# Mutating a minibinder against a Clostridiales histidine kinase

A phenylalanine on a loop, close to a short helix and a run of strands, is the landmark of this site on a histidine kinase from a Clostridiales bacterium. A 71-residue minibinder was modelled against it, and a script chose mutations, each time altering the best design so far, called the template. All structures and binding outcomes here were computed, and none was measured in an assay.

Target sequence: MVKLDQKEVPLNFKELDLNEMLEGIIKRLLPLAKEKNIHIRYEKVKDITATVDEMKLTLAVANLVDNAIKYTPEGGEVEMKLDADHQNVFISVADTGIGIPDDEVARVFERFYRVDKTRDRETGGTGLGLSITHSTIMMHNGSIKVYSKEDEGTTILVRIPIRQNVS

Starting binder: MSELELLERELRELAERFERRHPGKYKVYILPNPNDPDSPNAVVRKPDGIVIAANVRDAEEFREFLREVEQ

Modelled complex:
């Protein structure tokens, strides 16, 4: 039995246009948003390029947008923002959804670390379906912050360094 | 006492001190991080119902998180 999926796989860092990445994610998820009459808002402000793993970061951010759509009732909105300073890129995904109920505050991260139920059944629930988003951001030496208010929505702010120490 | 147990103790002491500085205003949770046990998740519920959460790797990151919460 091979345990490759229990080990961290090194990231493949390359220079990537993050605006193009976000636009691609939006295009892919637009049909899902349209089914719920959800408006996705994103406006390019400036060109932002960073050294990242395109495949893994795209999956991580797409998961955040998919969750935002899932937790937003029909007629709501999802707003994405991209910004940077000299050291970091900031990706924001905000929704007008249900937010985190008062009695679920201690479980705020469970929505973003949730194991894929289909994958869990196939793997026996060994943790192989742990959230790709969190592990990917940590492997980019980044951080995730969550801001939420019940019935007003949730904002996820991802911070990652513009450059990585590649060896 | 392990390094993780020492970190958790320090974070709880900081959280308790923070709550005492703001009587009845904030509730602070230090939660396990299943993806990285050495980087616990910090969660704060503010008086207006806003929830702010982040992962923290050490006491300095947690202090910075709490300062941000106060703003």
């Amino acid at each position: 039995m091979v345990k490759l999926d229990q080990k961290e796989v090194p990231l493949n860092f390359k220079e990537l246009d993050l605006n193009e990445m976000l636009e691609g994610i939006i295009k892919r998820l637009l049909p899902l948003a349209k089914e719920k009459n959800i408006h996705i808002r994103y406006e390019k402000v400036k060109d932002i390029t960073a050294t990242v793993d395109e495949m893994k970061l795209t999956l991580a951010v797409a998961n955040l947008v998919d969750n935002a759509i899932k937790y937003t009732p029909e007629g709501g909105e999802v707003e994405m923002k991209l910004d940077a300073d000299h050291q970091n890129v900031f990706i924001s995904v905000a929704d007008t959804g249900i937010g985190i109920p008062d009695d679920e505050v201690a479980r705020v991260f469970e929505r973003f670390y949730r194991v894929d139920k289909t994958r869990d059944r196939e793997t026996g629930g060994t943790g192989l379906g742990l959230s790709i988003t969190h592990s990917t951001i940590m492997m980019h030496n980044g951080s995730i912050k969550v801001y939420s208010k019940e019935d007003e929505g949730t904002t996820i702010l991802v911070r990652i360094p513009i450059r990585q120490n590649v060896s | 006492m392990s390094e993780l147990e020492l970190l958790e103790r320090e974070l709880r002491e900081l959280a308790e001190r923070f709550e005492r500085r703001h009587p009845g205003k904030y509730k602070v949770y230090i939660l396990p991080n299943p993806n990285d046990p050495d980087s616990p998740n910090a969660v704060v519920r503010k008086p207006d119902g806003i929830v702010i959460a982040a992962n923290v790797r050490d006491a300095e990151e947690f202090r910075e998180f709490l300062r941000e919460v106060e703003q």

Below, residues numbered above 100 belong to the target, and the others to the binder unless stated. At the start, the binder's third strand paired with a target strand, joining V51 to S148 and A53 to V146 through backbone hydrogen bonds. Nonpolar contacts covered V105, A106, V108 and the landmark F109, while salt bridges linked R45 to D102 and E68 to K145.

## 1. N33R

N33R was predicted to weaken binding severely. The loop asparagine had only grazed Y113 and H134, yet with arginine the binder could not be placed reliably. Such faint contacts do not explain so large a loss.

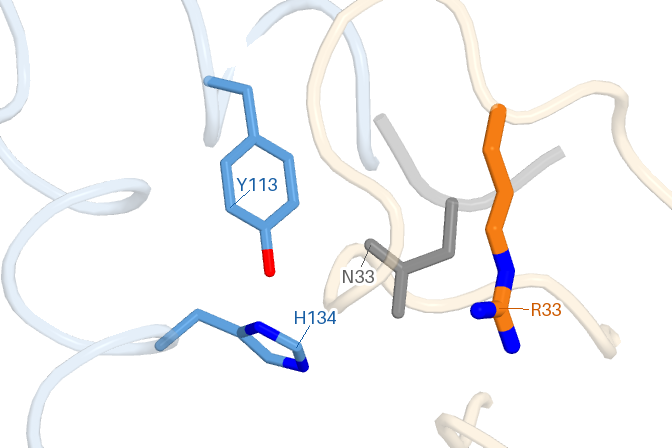
N33R near target Y113 and H134, with the old side chain gray, the new one orange and target residues blue. Here and below, any dashes link polar atoms that lie close in one sampled model; the discussion ignores those that don't recur across predictions.

## 2. N55T

Computed binding went up with N55T. On the third strand, asparagine had brushed F109 and I144, whereas threonine hydrogen-bonded to H134. That bond, together with threonine's preference for strands, probably accounted for the gain. This mutant became the template.

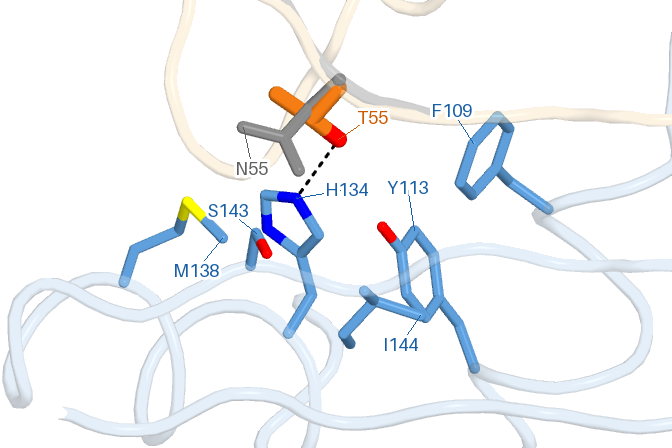
N55T with target F109, Y113, H134, M138, S143 and I144.

## 3. V51N

V51N was expected to reduce affinity. The backbone pairing with S148 survived, but valine's contact with V105 disappeared, and R45 settled against D102. Here asparagine seemed to give up a nonpolar contact without forming a side-chain bond in return.

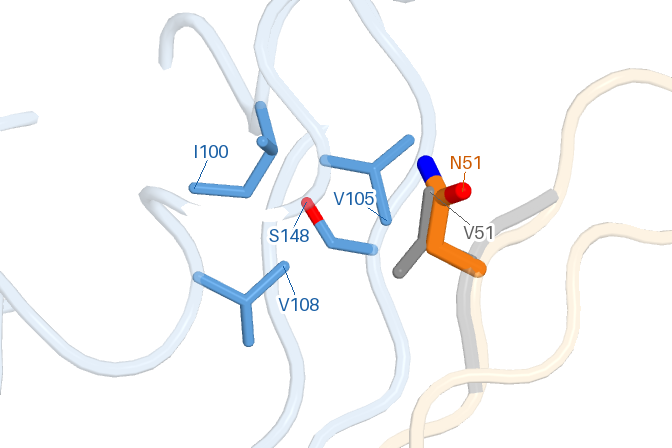
V51N with target I100, V105, V108 and S148.

## 4. N33R

Tried on the template carrying T55, N33R was again predicted to be very damaging. N33 now donated or accepted a hydrogen bond at H134, and arginine left no dependable docking arrangement. Losing that bond may have contributed, though the earlier loss had occurred without it.

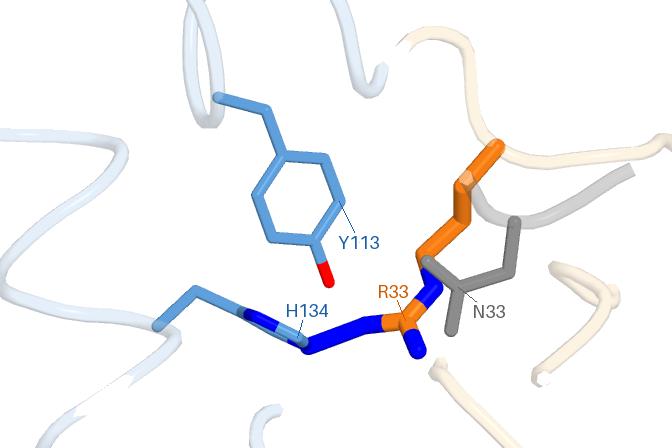
N33R beside target Y113 and H134.

## 5. D48N and E68G

Predicted binding was reduced by D48N with E68G. Loop position 48 kept its backbone hydrogen bond to K149, but glycine in the second helix removed the salt bridge to K145. The missing bridge is the likelier cause, although neither mutation was tested alone.

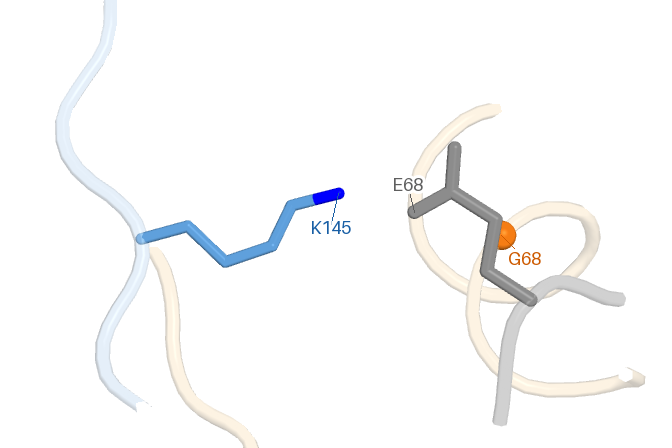
E68G and target K145.

## 6. R45N and V51Q

Together, R45N and V51Q were predicted to weaken binding. On the second strand, asparagine exchanged arginine's salt bridge with D102 for a hydrogen bond to that residue's backbone. Q51 lay against D102 and still paired with S148. Both positions lost contact with V105, so lost charge pairing and lost packing could each have mattered.

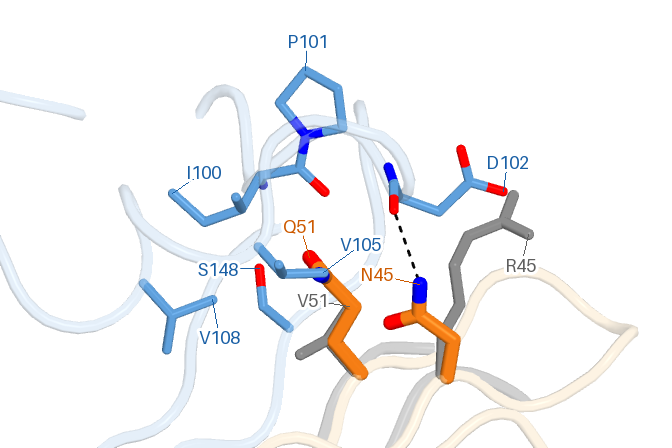
V51Q and R45N with target I100, P101, D102, V105, V108 and S148.

## 7. V51G

Computed binding fell sharply with V51G. Valine had rested on V105 while pairing with S148, and the glycine mutant had no convincing bound position. Removing the side chain probably both emptied that contact and loosened the strand.

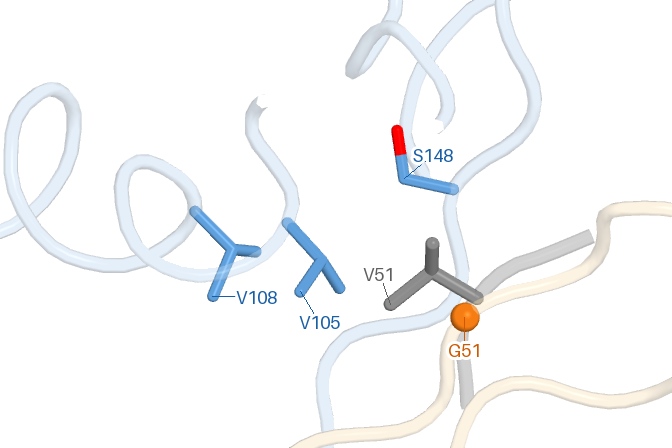
V51G with target V105, V108 and S148.

## 8. R45E

R45E was expected to reduce affinity drastically. Arginine had bridged to D102 and leaned on V105, while glutamate gave no trustworthy complex. Placing a negative charge opposite an aspartate plausibly turned attraction into repulsion.

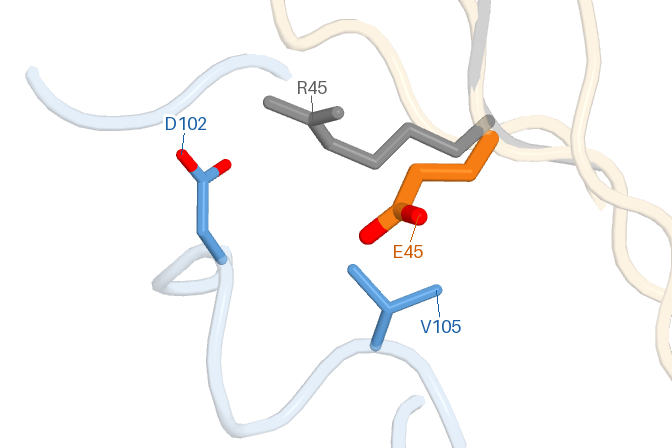
R45E, overlaid on the template's pose, with target D102 and V105.

## 9. Y29R and R45K

The pair Y29R and R45K was predicted to be advantageous. On the first strand, tyrosine had covered V105 and A106, but arginine made no lasting contact. K45 kept the D102 salt bridge while letting go of V105. Extra positive charge near D102 may have helped, but the contacts show no clear gain. Both mutations were carried forward.

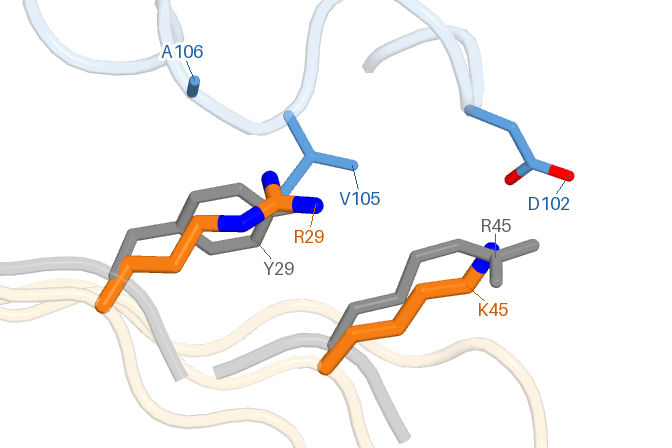
R45K and Y29R with target D102, V105 and A106.

## 10. E68V

With E68V, computed binding went down. Valine reached Y147 but gave up the salt bridge to K145. As with the earlier glycine, this suggested that the target's lysine favors an acidic partner here.

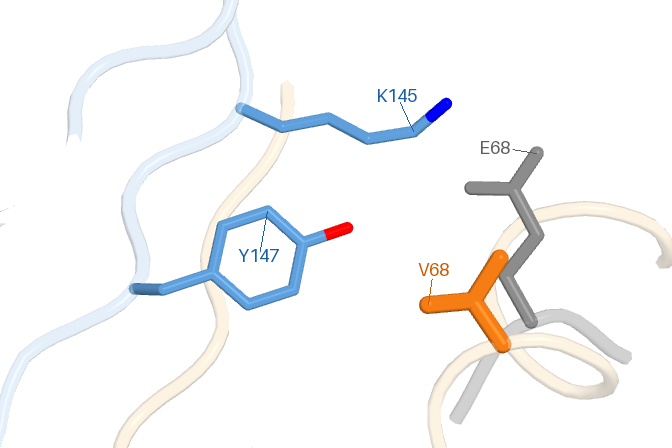
E68V with target K145 and Y147.

## 11. I50W and A54D

Combining I50W with A54D was predicted to be highly damaging. These third-strand residues had lain against K149 and K145 respectively, and the mutant could not be docked with any certainty. Tryptophan's bulk or aspartate's poor fit to strands could have disturbed the pairing.

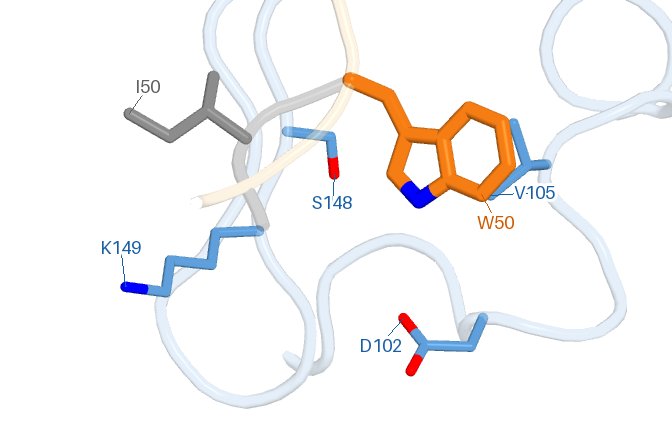
I50W, overlaid on the template's pose, with target D102, V105, S148 and K149.

## 12. A54T

A54T was expected to enhance affinity. Threonine retained alanine's contact with K145 and added a hydrogen bond to the backbone of I144. A small, strand-friendly residue with a hydroxyl apparently suited this spot, and it joined the template.

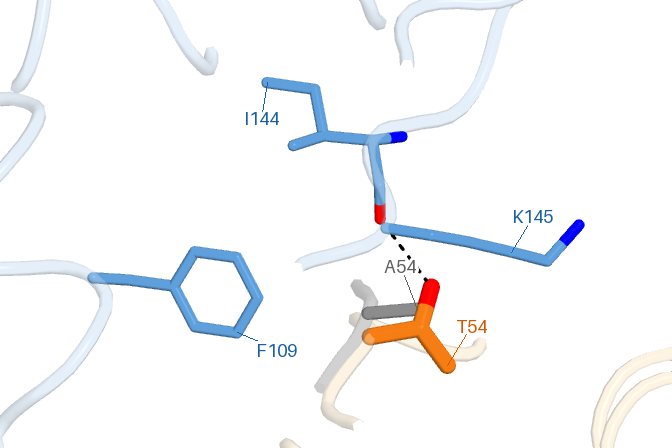
A54T with target F109, I144 and K145.

## 13. N33R

On the template now carrying R29, K45 and T54, N33R was predicted to strengthen binding. Asparagine had skimmed H134, and arginine only skimmed F109 and H134. Elsewhere, N41 met A106, T55 met F109 and F65 met K145, while L31 left A106.

The benefit may have come from this resettling of the interface. R33 was kept, and its reversal of fortune showed how much a prediction can depend on the surrounding sequence.

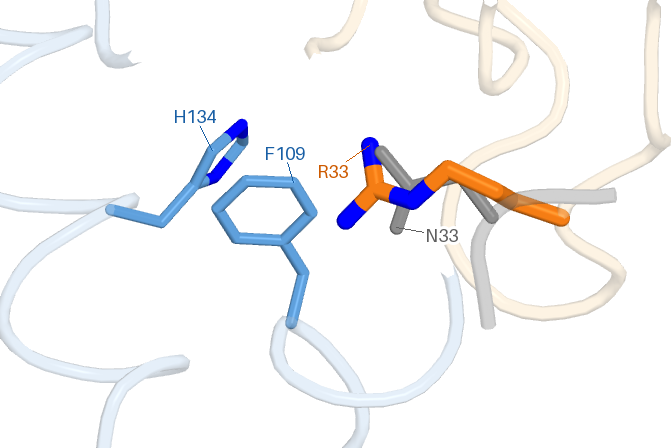
N33R near target F109 and H134.

## 14. I52Y

Predicted binding was greatly reduced by I52Y. Isoleucine had sat against Y147 in the middle of the paired strand, and tyrosine yielded no reliable placement. The larger ring may not have fitted there.

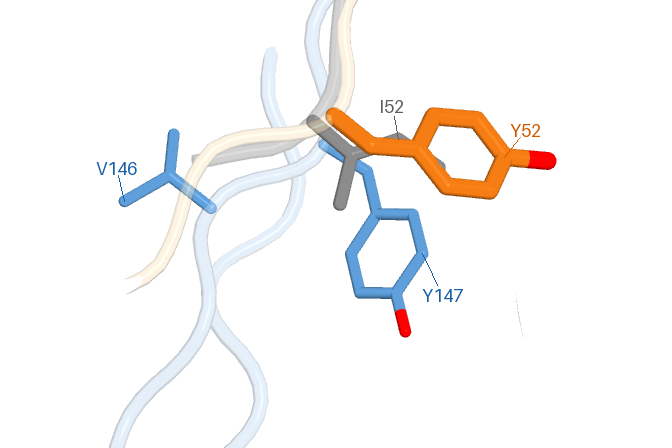
I52Y with target V146 and Y147.

## 15. A53I and E61D

A53I with E61D was expected to reduce affinity. Isoleucine kept the V146 pairing and extended alanine's V105 contact to V108 and V146, while the helix residue D61 lost a faint touch on S143. L31 regained A106, but N41 left A106, V51 left D102 and T55 left F109. The extra bulk may have displaced its neighbors, though E61D could share responsibility.

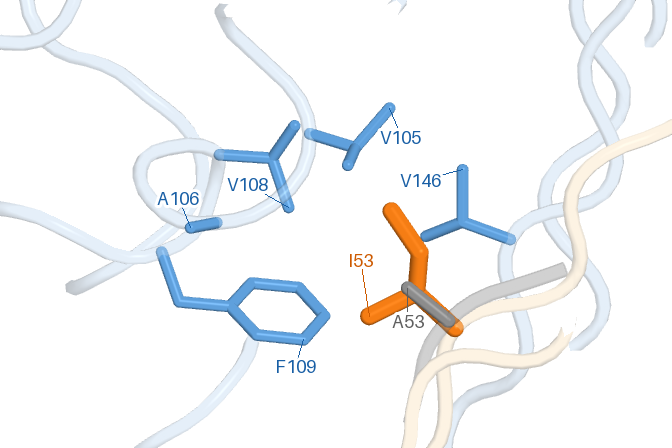
A53I with target V105, A106, V108, F109 and V146.

## 16. N35V

Computed binding dropped steeply with N35V. Neither residue at this loop position held a persistent target contact, but the binder shifted. D38 gained a backbone hydrogen bond to H134 and A53 reached V108, while N41 lost A106 and V51 lost D102 and V105. Asparagine may have supported a loop shape that valine disfavors.

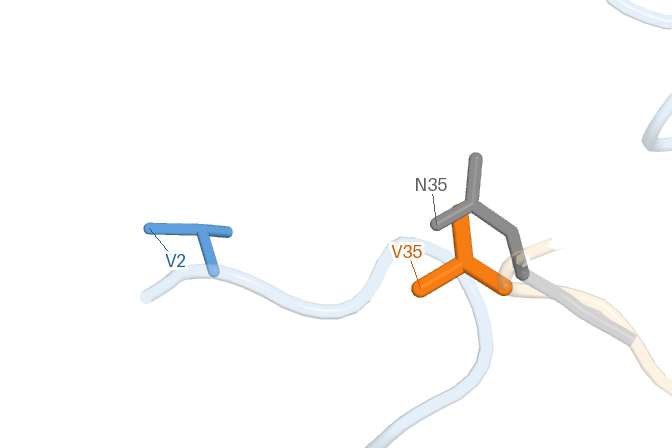
N35V and the target's V2.

## 17. L31V and V51N

Predicted binding was improved by L31V with V51N. On the first strand, valine sat against A106, which leucine had hardly reached. N51 kept the V105 contact and S148 pairing, and hydrogen-bonded to D102. R29 also bonded to the D102 backbone, V43 met V105 and K45 nestled against D102, although A53 left V105 and R57 lost a bond to the G142 backbone.

Unlike in the third mutant, asparagine had a polar partner and stayed on V105. That may explain the difference, but L31V came with it, so the credit cannot be divided. Both were kept.

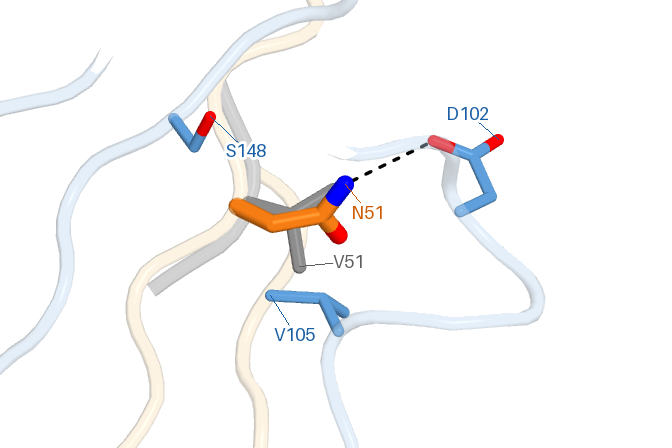
V51N with target D102, V105 and S148.

## 18. A53F and T55S

A53F with T55S was predicted to weaken binding. Phenylalanine preserved the V146 pairing and spread across V105, V108, F109 and V146. Serine kept the H134 hydrogen bond but lost F109, and I50 left Y147. Again, enlarging position 53 added local contacts while others vanished, hinting at crowding, though the serine may also have cost something.

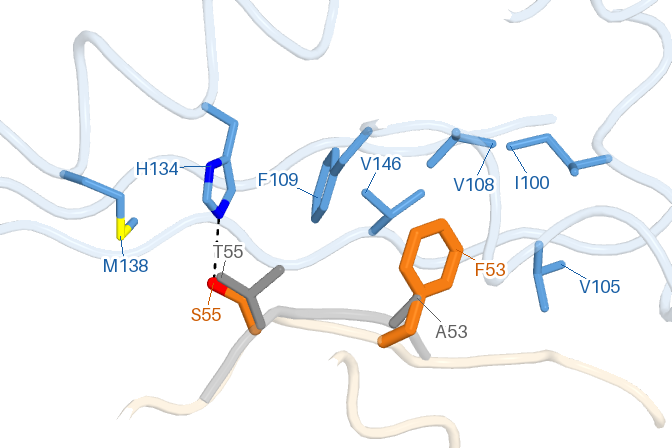
A53F and T55S with target I100, V105, V108, F109, H134, M138 and V146.

## What the predictions favor

The best design was mutant 17, carrying Y29R, L31V, N33R, R45K, V51N, A54T and N55T. Its predicted binding was far better than the starting binder's, and its interface was modelled with confidence.

Final binder: MSELELLERELRELAERFERRHPGKYKVRIVPRPNDPDSPNAVVKKPDGINIATTVRDAEEFREFLREVEQ

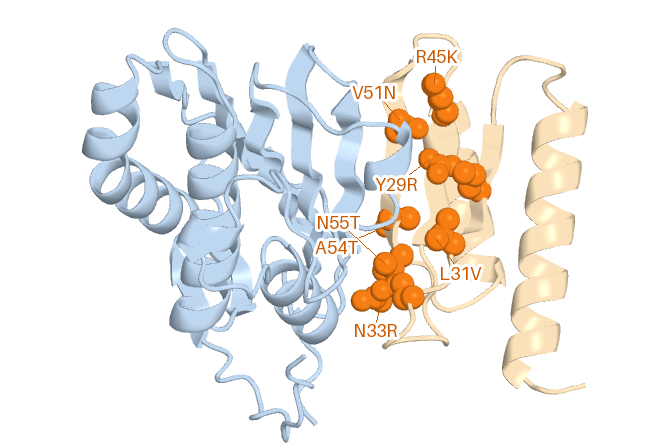
The final complex, with the target pale blue, the binder pale orange and side chains that differ from the start shown as orange spheres.

The predictions favored a binder built around strand pairing, with positions 51 and 53 bonded to the backbones of S148 and V146. Along that strand, they favored isoleucines at 50 and 52 against Y147, alanine at 53, and threonines at 54 and 55 to bond with the I144 backbone and H134. Small nonpolar side chains at 31 and 43 covered the patch formed by V105 and A106.

Charges were best complementary, with a basic residue at 45 for D102 and glutamate at 68 for K145 and R159. Asparagine at 51 and arginine at 33 were favored only in later sequence contexts.

The changes to avoid were an acid at 45, glycine at 51, valine at 35, tyrosine at 52 and removal of the acid at 68. Bulky residues at 50 and 53 and aspartate at 54 also looked unfavorable, although each was tested only alongside another mutation.